Q: What are the two proteins here?

A: The target is a bacterial DUF952 domain-containing protein, and the binder is a minibinder of 94 residues.

Target sequence: MLIIDTILHITKRKQWEQAKFAGIYQSESFESEGFIHCSTPQQITRVANYLFANQTGLVLLVIDAEKVTAEIRYETAEVDGELFPHIYGALNIDAVFKVIDFEPNQDGLFQLPKEV

Starting binder sequence: SPLTPAQQRKLRRLIRFVERAIARARAAGALEQEPNLAKYAEMLLQLMERIARGEATEELLDQLRYVYAFFESSLRWFERRQRERRGKGGKKQQ

A model of the two together, with the target as the first chain:
């Protein structure tokens, strides 16, 4: 049995639905960011709570990194900093094997979904 | 939780990186042009204010690192794109 090399991406449900129709996903600010910000399962709760608190209408894309056609780079902003996966290009839809409703609790904070 | 001396040194270094990154973004006009960069910069400034008030905890340090990571990565891309546009424009507009 192979372990799926899983990376995660938080996006708006509306954006994901448009991407499913188009067959390819780009982040809302793809031109300005040039890559899709992703997280490991160990990072996602902190990313959600530190940068997405109180936001609703989100989904969590569960991505098989081995199926992503664009280049993935693990990069850090600071010396000896934590590495984050970045997809340099558009995300092919067939790399996404789960899409999970990702809503904050009553405190406006997120927890790692059990499906991940 | 209170920061250890090592964490305090890391925090001071990170504060300098955040300050320099915000200055770079302002000099480039990035905050007026990119809503996401403006949002990250506002978050960074609010976190810096909390630190100045003495709220420097392990969680706040961790949050500052994460927001900085997103801001700096996006800013580096903005700066690269801006250099490419200026290079192309400069060569053709003369």
């Amino acid at each position: 049995m192979l372990i799926i090399d899983t990376i995660l991406h938080i996006t708006k449900r509306k954006q994901w639905e448009q991407a499913k129709f188009a067959g390819i996903y780009q982040s809302e600010s793809f031109e300005s960011e040039g890559f899709i910000h992703c997280s490991t399962p160990q990072q996602i709760t902190r990313v959600a709570n530190y940068l997405f608190a109180n936001q609703t209408g989100l989904v969590l894309l569960v991505i098989d990194a081995e199926k992503v056609t664009a280049e993935i780079r693990y990069e850090t902003a600071e010396v000896d900093g934590e590495l984050f996966p970045h997809i340099y290009g558009a995300l092919n839809i067939d790399a996404v094997f789960k899409v999970i409703d990702f809503e904050p609790n009553q405190d406006g904070l997120f927890q790692l979904p059990k499906e991940v | 939780s209170p920061l250890t001396p090592a964490q305090q040194r890391k925090l001071r270094r990170l504060i300098r990186f955040v300050e320099r990154a915000i200055a770079r973004a302002r000099a480039a006009g990035a905050l007026e042009q990119e809503p996401n960069l403006a949002k990250y910069a506002e978050m960074l400034l609010q976190l810096m204010e909390r630190i100045a008030r003495g709220e420097a905890t392990e969680e706040l340090l961790d949050q500052l690192r994460y927001v900085y990571a997103f801001f700096e990565s996006s800013l580096r891309w903005f700066e690269r794109r801006q250099r490419e546009r200026r290079g192309k424009g400069g060569k053709k507009q003369q």

Q: Where does the binder sit, and how are the substitutions judged?

A: It covers a mixed surface on the target. Greasy and aromatic residues (F35, V47, Y50, L51, F84) lie among acidic ones (E31, E33, E78, E82), with the basic R46 and the histidines H37 and H86 nearby. The binder reaches it mainly with its third helix, helped by helix 2 and the loop before it. Structures and outcomes alike are computed, not measured: each outcome reflects how a structure prediction model rates the variant's interface. Each step changes the best design so far, and a substitution is kept only if the prediction improves.

Q: Start with S to N at position 74, on helix 3 of the binder. Does it make this binder stickier to the target?

A: No, it is predicted to be much less sticky, so S74 stays. The binder's S74 is a small residue that rests against the target's E33 and hydrogen-bonds to H37. N74 bonds to S32 and E33 instead and loses H37. Contacts elsewhere, including Y40 on L51, go too. Probably the larger side chain fits poorly in a tight spot.

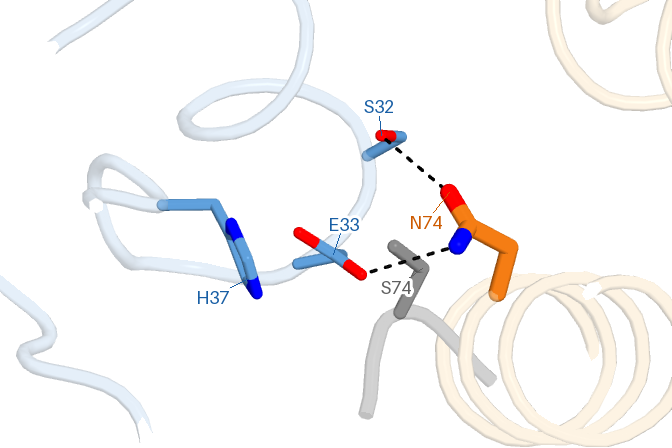
S to N at position 74, with the old side chain in gray, the new one in orange and the target's S32, E33 and H37 in blue. Throughout, dashed lines are the polar contacts of just the one model drawn; the text counts only contacts that most of the models share.

Q: Next door, S to D at position 73. In which direction does that push binding?

A: Downward, by prediction, and S73 is retained. S73 packs against the target's F35. D73 gives that up and hydrogen-bonds to the backbone of A77, while the binder's Y66 and Y68 each lose a contact. A likely reason is that a negative charge is poorly suited to a place beside an aromatic ring.

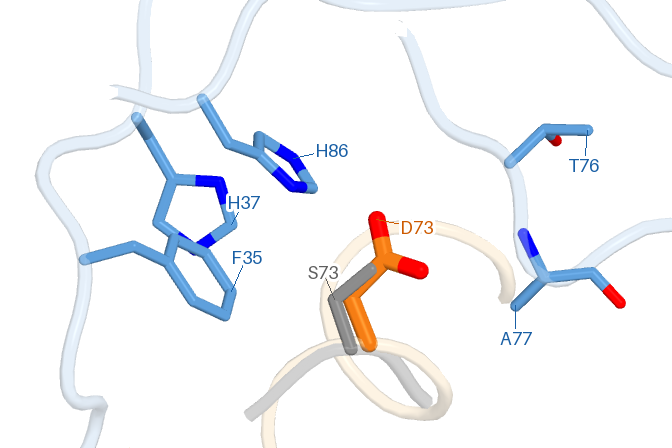
S to D at position 73, shown with the target's F35, H37, T76, A77 and H86.

Q: For the variant with R to N at position 65, also on helix 3, what is the direction of any change in binding?

A: Downward: binding is predicted to deteriorate, and the best design so far keeps R65. That arginine forms a salt bridge with the target's E78. N65 has no charge to offer and rests on V79 instead. Some neighbors pick up contacts around V79, A77 and E78, but Y66 loses its hold on E82. The lost charge pairing is a plausible cause.

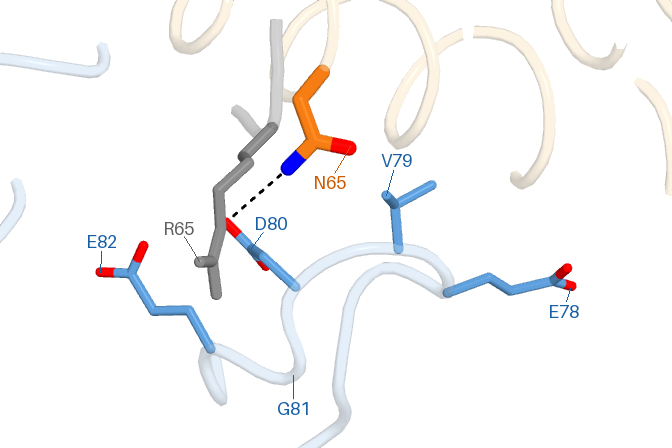
R to N at position 65, shown with the target's E78, V79, D80, G81 and E82.

Q: After L to K at position 14, on helix 1, does the binder bind more or less avidly?

A: Less avidly, the model predicts, so L14 remains. This is a puzzling one. L14 has only glancing contact with the target's E78, whereas K14 makes a salt bridge with it. F70 and R76 gain contacts as well, and the only listed loss is Y68 against A77. The contacts don't account for the result, which is a reminder that an added salt bridge need not improve a design.

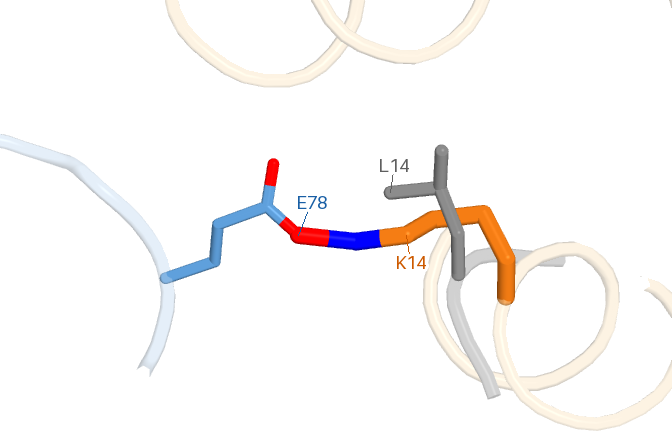
L to K at position 14, shown with the target's E78.

Q: Back to position 65, this time R to F. True or false: this variant binds the target less tightly than the best design so far does.

A: True, it is predicted to bind less tightly, and R65 stays again. F65 does touch the target, lying against E78, G81 and E82, but the salt bridge to E78 is gone. R76 also loses its hydrogen bond to the backbone of A77. Presumably a greasy ring is a poor substitute for a positive charge between two acidic residues.

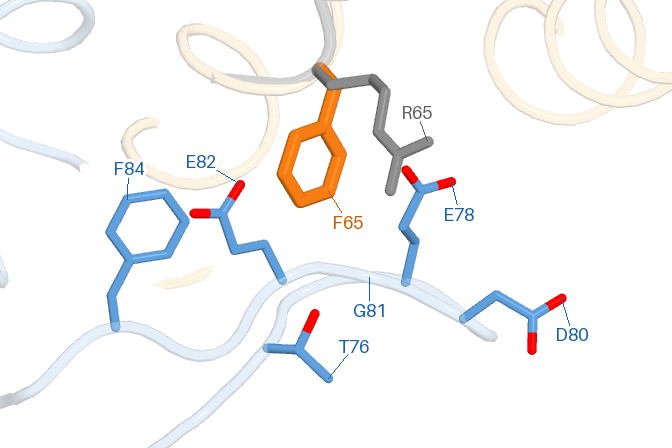
R to F at position 65, shown with the target's T76, E78, D80, G81, E82 and F84.

Q: On helix 2, does M to F at position 43 confer improved recognition of the target?

A: No, recognition is predicted to worsen by a large margin, and M43 is kept. The methionine packs against the target's L51. The phenylalanine only grazes L51 and Y50, and the neighboring Y40 loses L51 as well. Both side chains are greasy, so polarity is not the issue; the rigid ring probably fits less well than the flexible methionine.

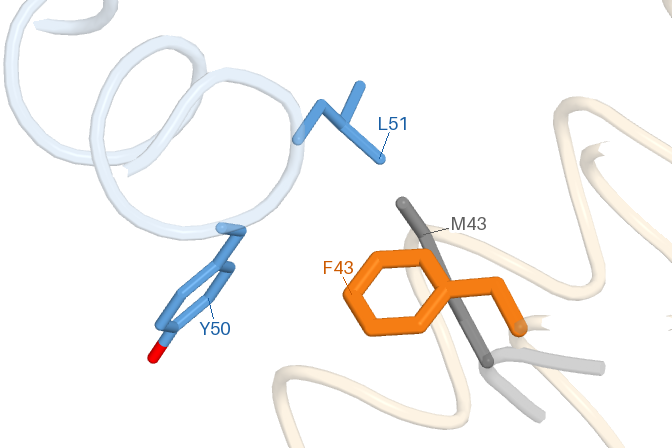
M to F at position 43, shown with the target's Y50 and L51.

Q: Does D to F at position 62, at the start of the helix 3 contacts, make the binder stickier?

A: No, less sticky, according to the prediction, so D62 is unchanged. D62 pairs its negative charge with the target's R46 and hydrogen-bonds to Y50. F62 still lies against both residues but can make neither polar contact. F70 gains a contact with F84, evidently not enough to compensate. The likely cost is the lost salt bridge and hydrogen bond.

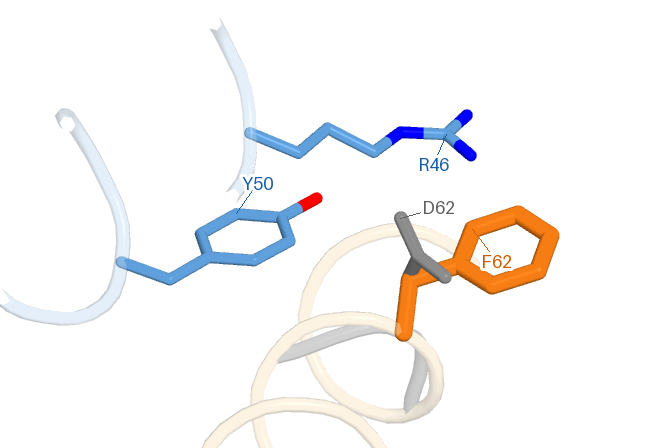
D to F at position 62, shown with the target's R46 and Y50.

Q: In which direction does Y to L at position 66 push binding?

A: Downward again in the model's estimate, and Y66 stays. This tyrosine is at the center of the interface: it hydrogen-bonds to the target's R46 and E82 and packs against R46, V47, Y50, E82 and F84. L66 keeps V47, Y50 and F84 but has no hydroxyl, so both hydrogen bonds vanish. Leucine seems to supply the grease without the polar half of the job.

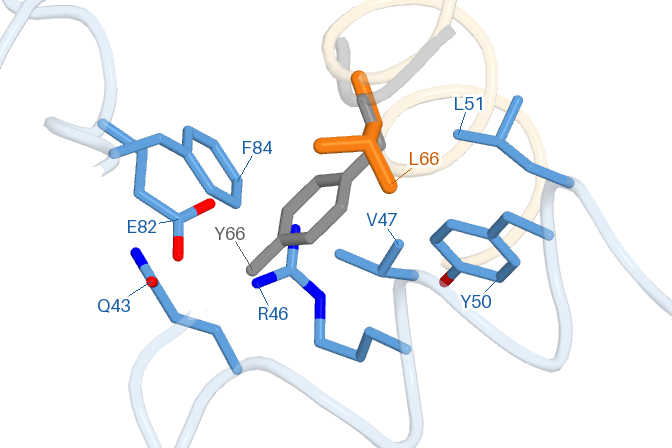
Y to L at position 66, shown with the target's Q43, R46, V47, Y50, L51, E82 and F84.

Q: For the variant with F to D at position 70, one helical turn further on, which way does binding change?

A: Downward: weaker binding is predicted, and F70 remains. F70 fills a patch made by the target's H37, V47 and L51. D70 has only passing contact there, and Y40 loses L51 too. A charged side chain is an expected mismatch for greasy V47 and L51, and E33 nearby is also negative.

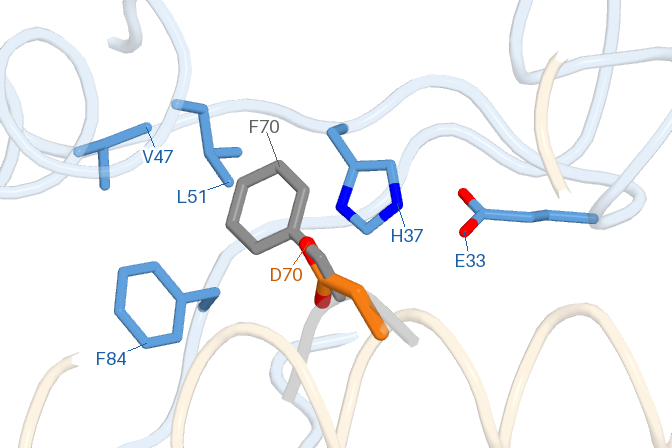
F to D at position 70, shown with the target's E33, H37, V47, L51 and F84.

Q: After E to M at position 72, does the binder bind more or less avidly?

A: Less avidly, it is predicted, so E72 stays. E72 lies against the target's A77, while M72 has no lasting contact with the target. N36 gains a hydrogen bond to S32, but E34, Y40 and Y66 each lose a contact. The missing A77 contact may matter, though it is a small one and the shifts elsewhere cloud the picture.

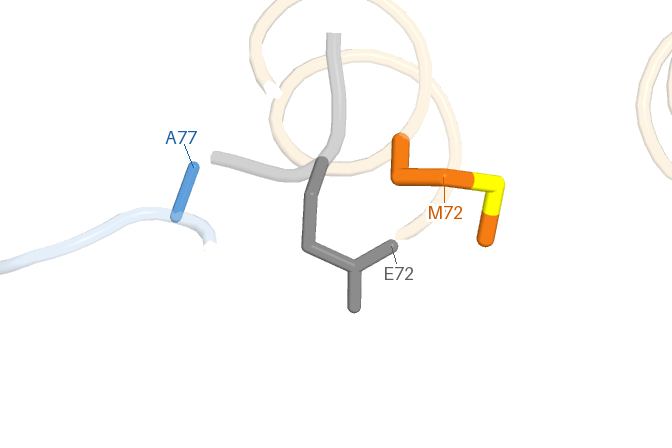
E to M at position 72, shown with the target's A77.

Q: Near the end of helix 3, R to H at position 81. True or false: this variant binds less tightly than the best design so far does.

A: False; binding is predicted to be roughly equal, and with no gain R81 is retained. R81 hydrogen-bonds to the backbone of the target's E31, and H81 makes no lasting contact at all. Losing that bond costs little here, which suggests it contributes little in this design.

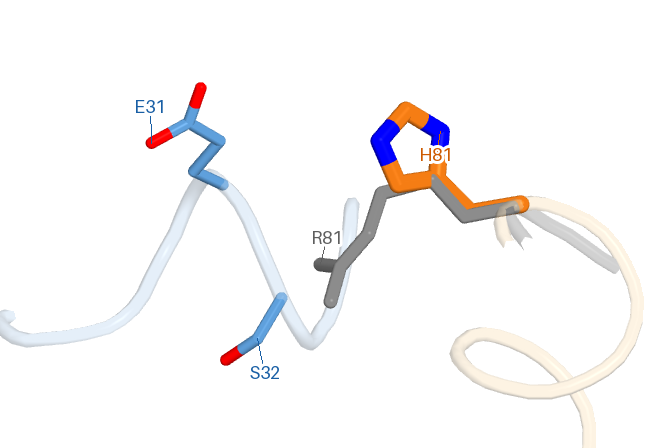
R to H at position 81, shown with the target's E31 and S32.

Q: Position 65 once more, now R to E. Does this confer improved recognition?

A: No; recognition is predicted to be about the same, so R65 is kept. That may surprise, since E65 puts a negative charge near the target's E78 and E82. But E65 hydrogen-bonds to the backbone of E82, and the binder's R13 now makes a salt bridge with E78, with L14 and F17 also moving against it. The replacement salt bridge probably offsets the lost one, something neither N65 nor F65 had.

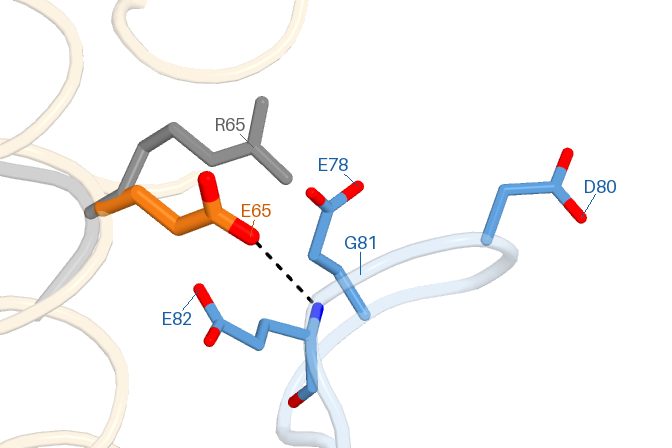
R to E at position 65, shown with the target's E78, D80, G81 and E82.

Q: In the loop before helix 2, does E to M at position 34 make the binder stickier?

A: Yes, stickier, by prediction, and M34 is carried forward into the best design so far. E34 hydrogen-bonds to the target's S32 and packs on it. M34 gives up the hydrogen bond but rests against both S32 and E33. A reasonable inference is that removing a negative charge beside the acidic E33 helps.

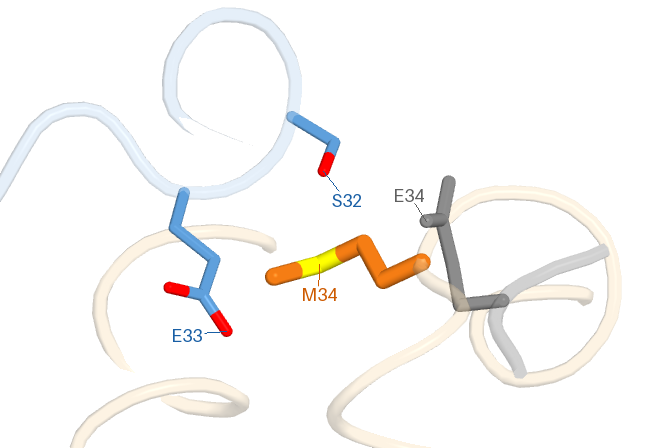
E to M at position 34, shown with the target's S32 and E33.

Q: With M34 in place, in which direction does S to N at position 73 push binding?

A: Nowhere; it is predicted to stay put, so S73 remains. In this design S73 only brushes F35, H37 and H86. N73 settles against H86, while W77 loses its contact with S32. N73 is uncharged, unlike the D73 tried earlier, which fits the idea that charge was the trouble there, although the two were tested in different designs.

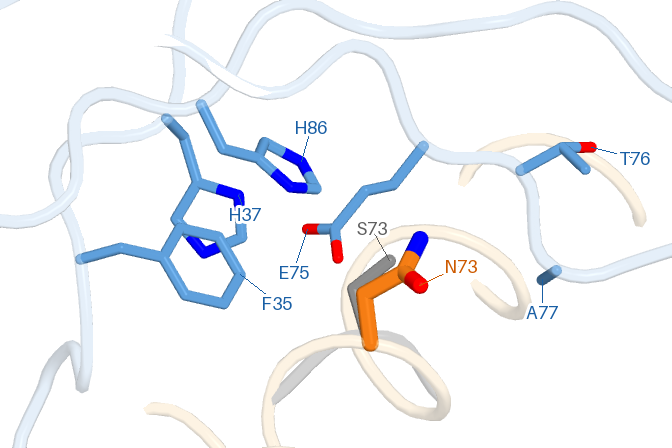
S to N at position 73, shown with the target's F35, H37, E75, T76, A77 and H86.

Q: For the variant with R to W at position 80, late in helix 3, what is the direction of any change?

A: No directional change is predicted, and R80 stays. Neither the arginine nor the tryptophan makes a lasting contact with the target, so there is little for the swap to alter. A large aromatic side chain is of no use unless it has something to lie against.

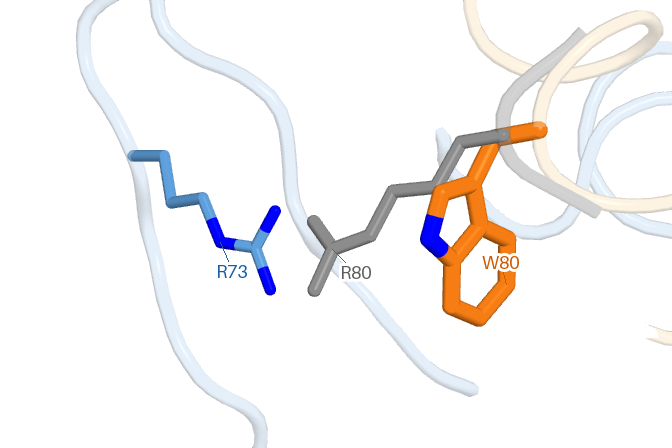
R to W at position 80, shown with the target's R73.

Q: After F to T at position 70, does the binder bind more or less avidly?

A: Far less avidly, the model predicts, so F70 is kept. F70 now packs against F84 as well as H37, V47 and L51. T70 merely skims E33, and the whole binder shifts on the target, with Y66 losing R46. Threonine is probably too small to fill the greasy patch, and with D70 also predicted to be worse, the phenylalanine looks important.

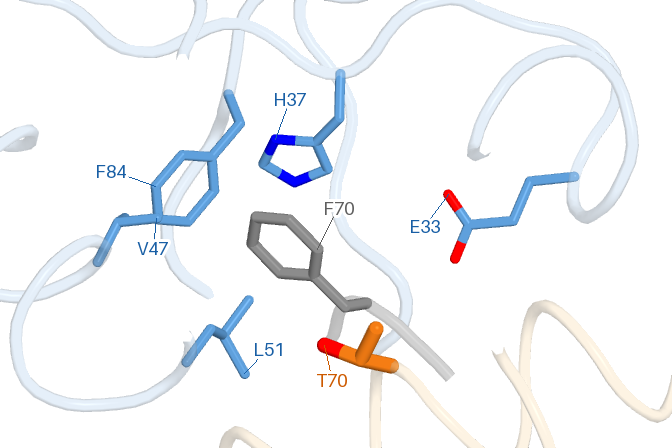
F to T at position 70, shown with the target's E33, H37, V47, L51 and F84.

Q: And W to G at position 77, on helix 3. True or false: it binds less tightly than the best design so far does.

A: False; it is predicted to bind more tightly, and G77 is carried forward alongside M34. W77 packs on S32, E33, G34 and F35 and hydrogen-bonds to the backbone of E33, yet G77 keeps only slight contact. Meanwhile R80 reaches Y88 and R81 reaches E33. Perhaps losing the bulky ring makes room for these arginines, but the contacts alone would not have foretold a gain.

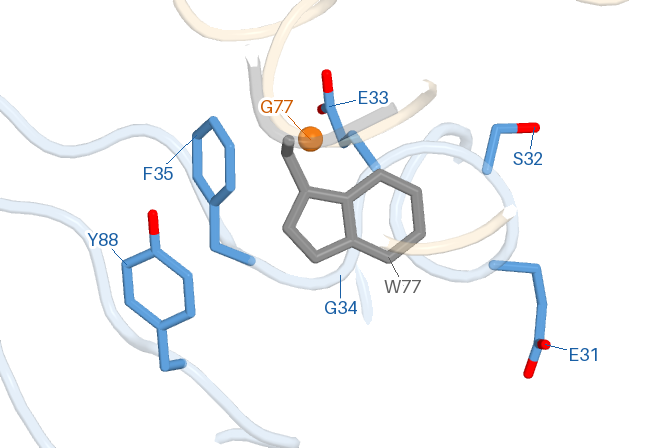
W to G at position 77, shown with the target's E31, S32, E33, G34, F35 and Y88.

Q: So which design is the best overall?

A: The one carrying both M34 and G77, with a large predicted gain over the starting design. Whether it really binds is unknown.

Final binder sequence: SPLTPAQQRKLRRLIRFVERAIARARAAGALEQMPNLAKYAEMLLQLMERIARGEATEELLDQLRYVYAFFESSLRGFERRQRERRGKGGKKQQ

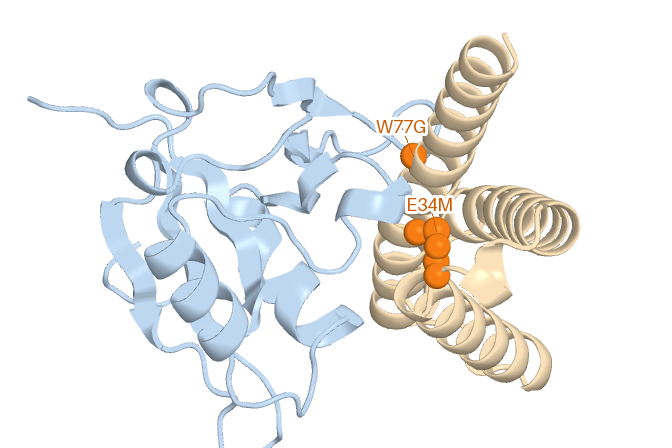
The whole final complex, with the target in pale blue, the binder in pale orange and the side chains that differ from the start as orange spheres.

Q: What does this target want from a binder?

A: The predictions favor a greasy core with polar contacts around it. At position 70, an aromatic phenylalanine suits H37, V47, L51 and F84; a charged or small residue does not. At 43, a flexible methionine against L51 is favored over a rigid ring. Position 66 calls for a tyrosine, which joins greasy packing to hydrogen bonds with R46 and E82, and position 62 for an acid facing R46 and Y50.

Near E78, the binder benefits from a positive charge, either from R65 or, when that is replaced by E, from R13. Still, K14 shows that a new salt bridge there is no guarantee. Close to E33, an uncharged methionine at 34 is preferred to glutamate. Position 74 favors a small serine, and 73 tolerates serine or asparagine but not aspartate. At 77, glycine is favored over tryptophan, for reasons that remain uncertain.

What to avoid, then, is acid beside the greasy patch or E33, extra bulk in tight places, and the assumption that more contact always means a better design.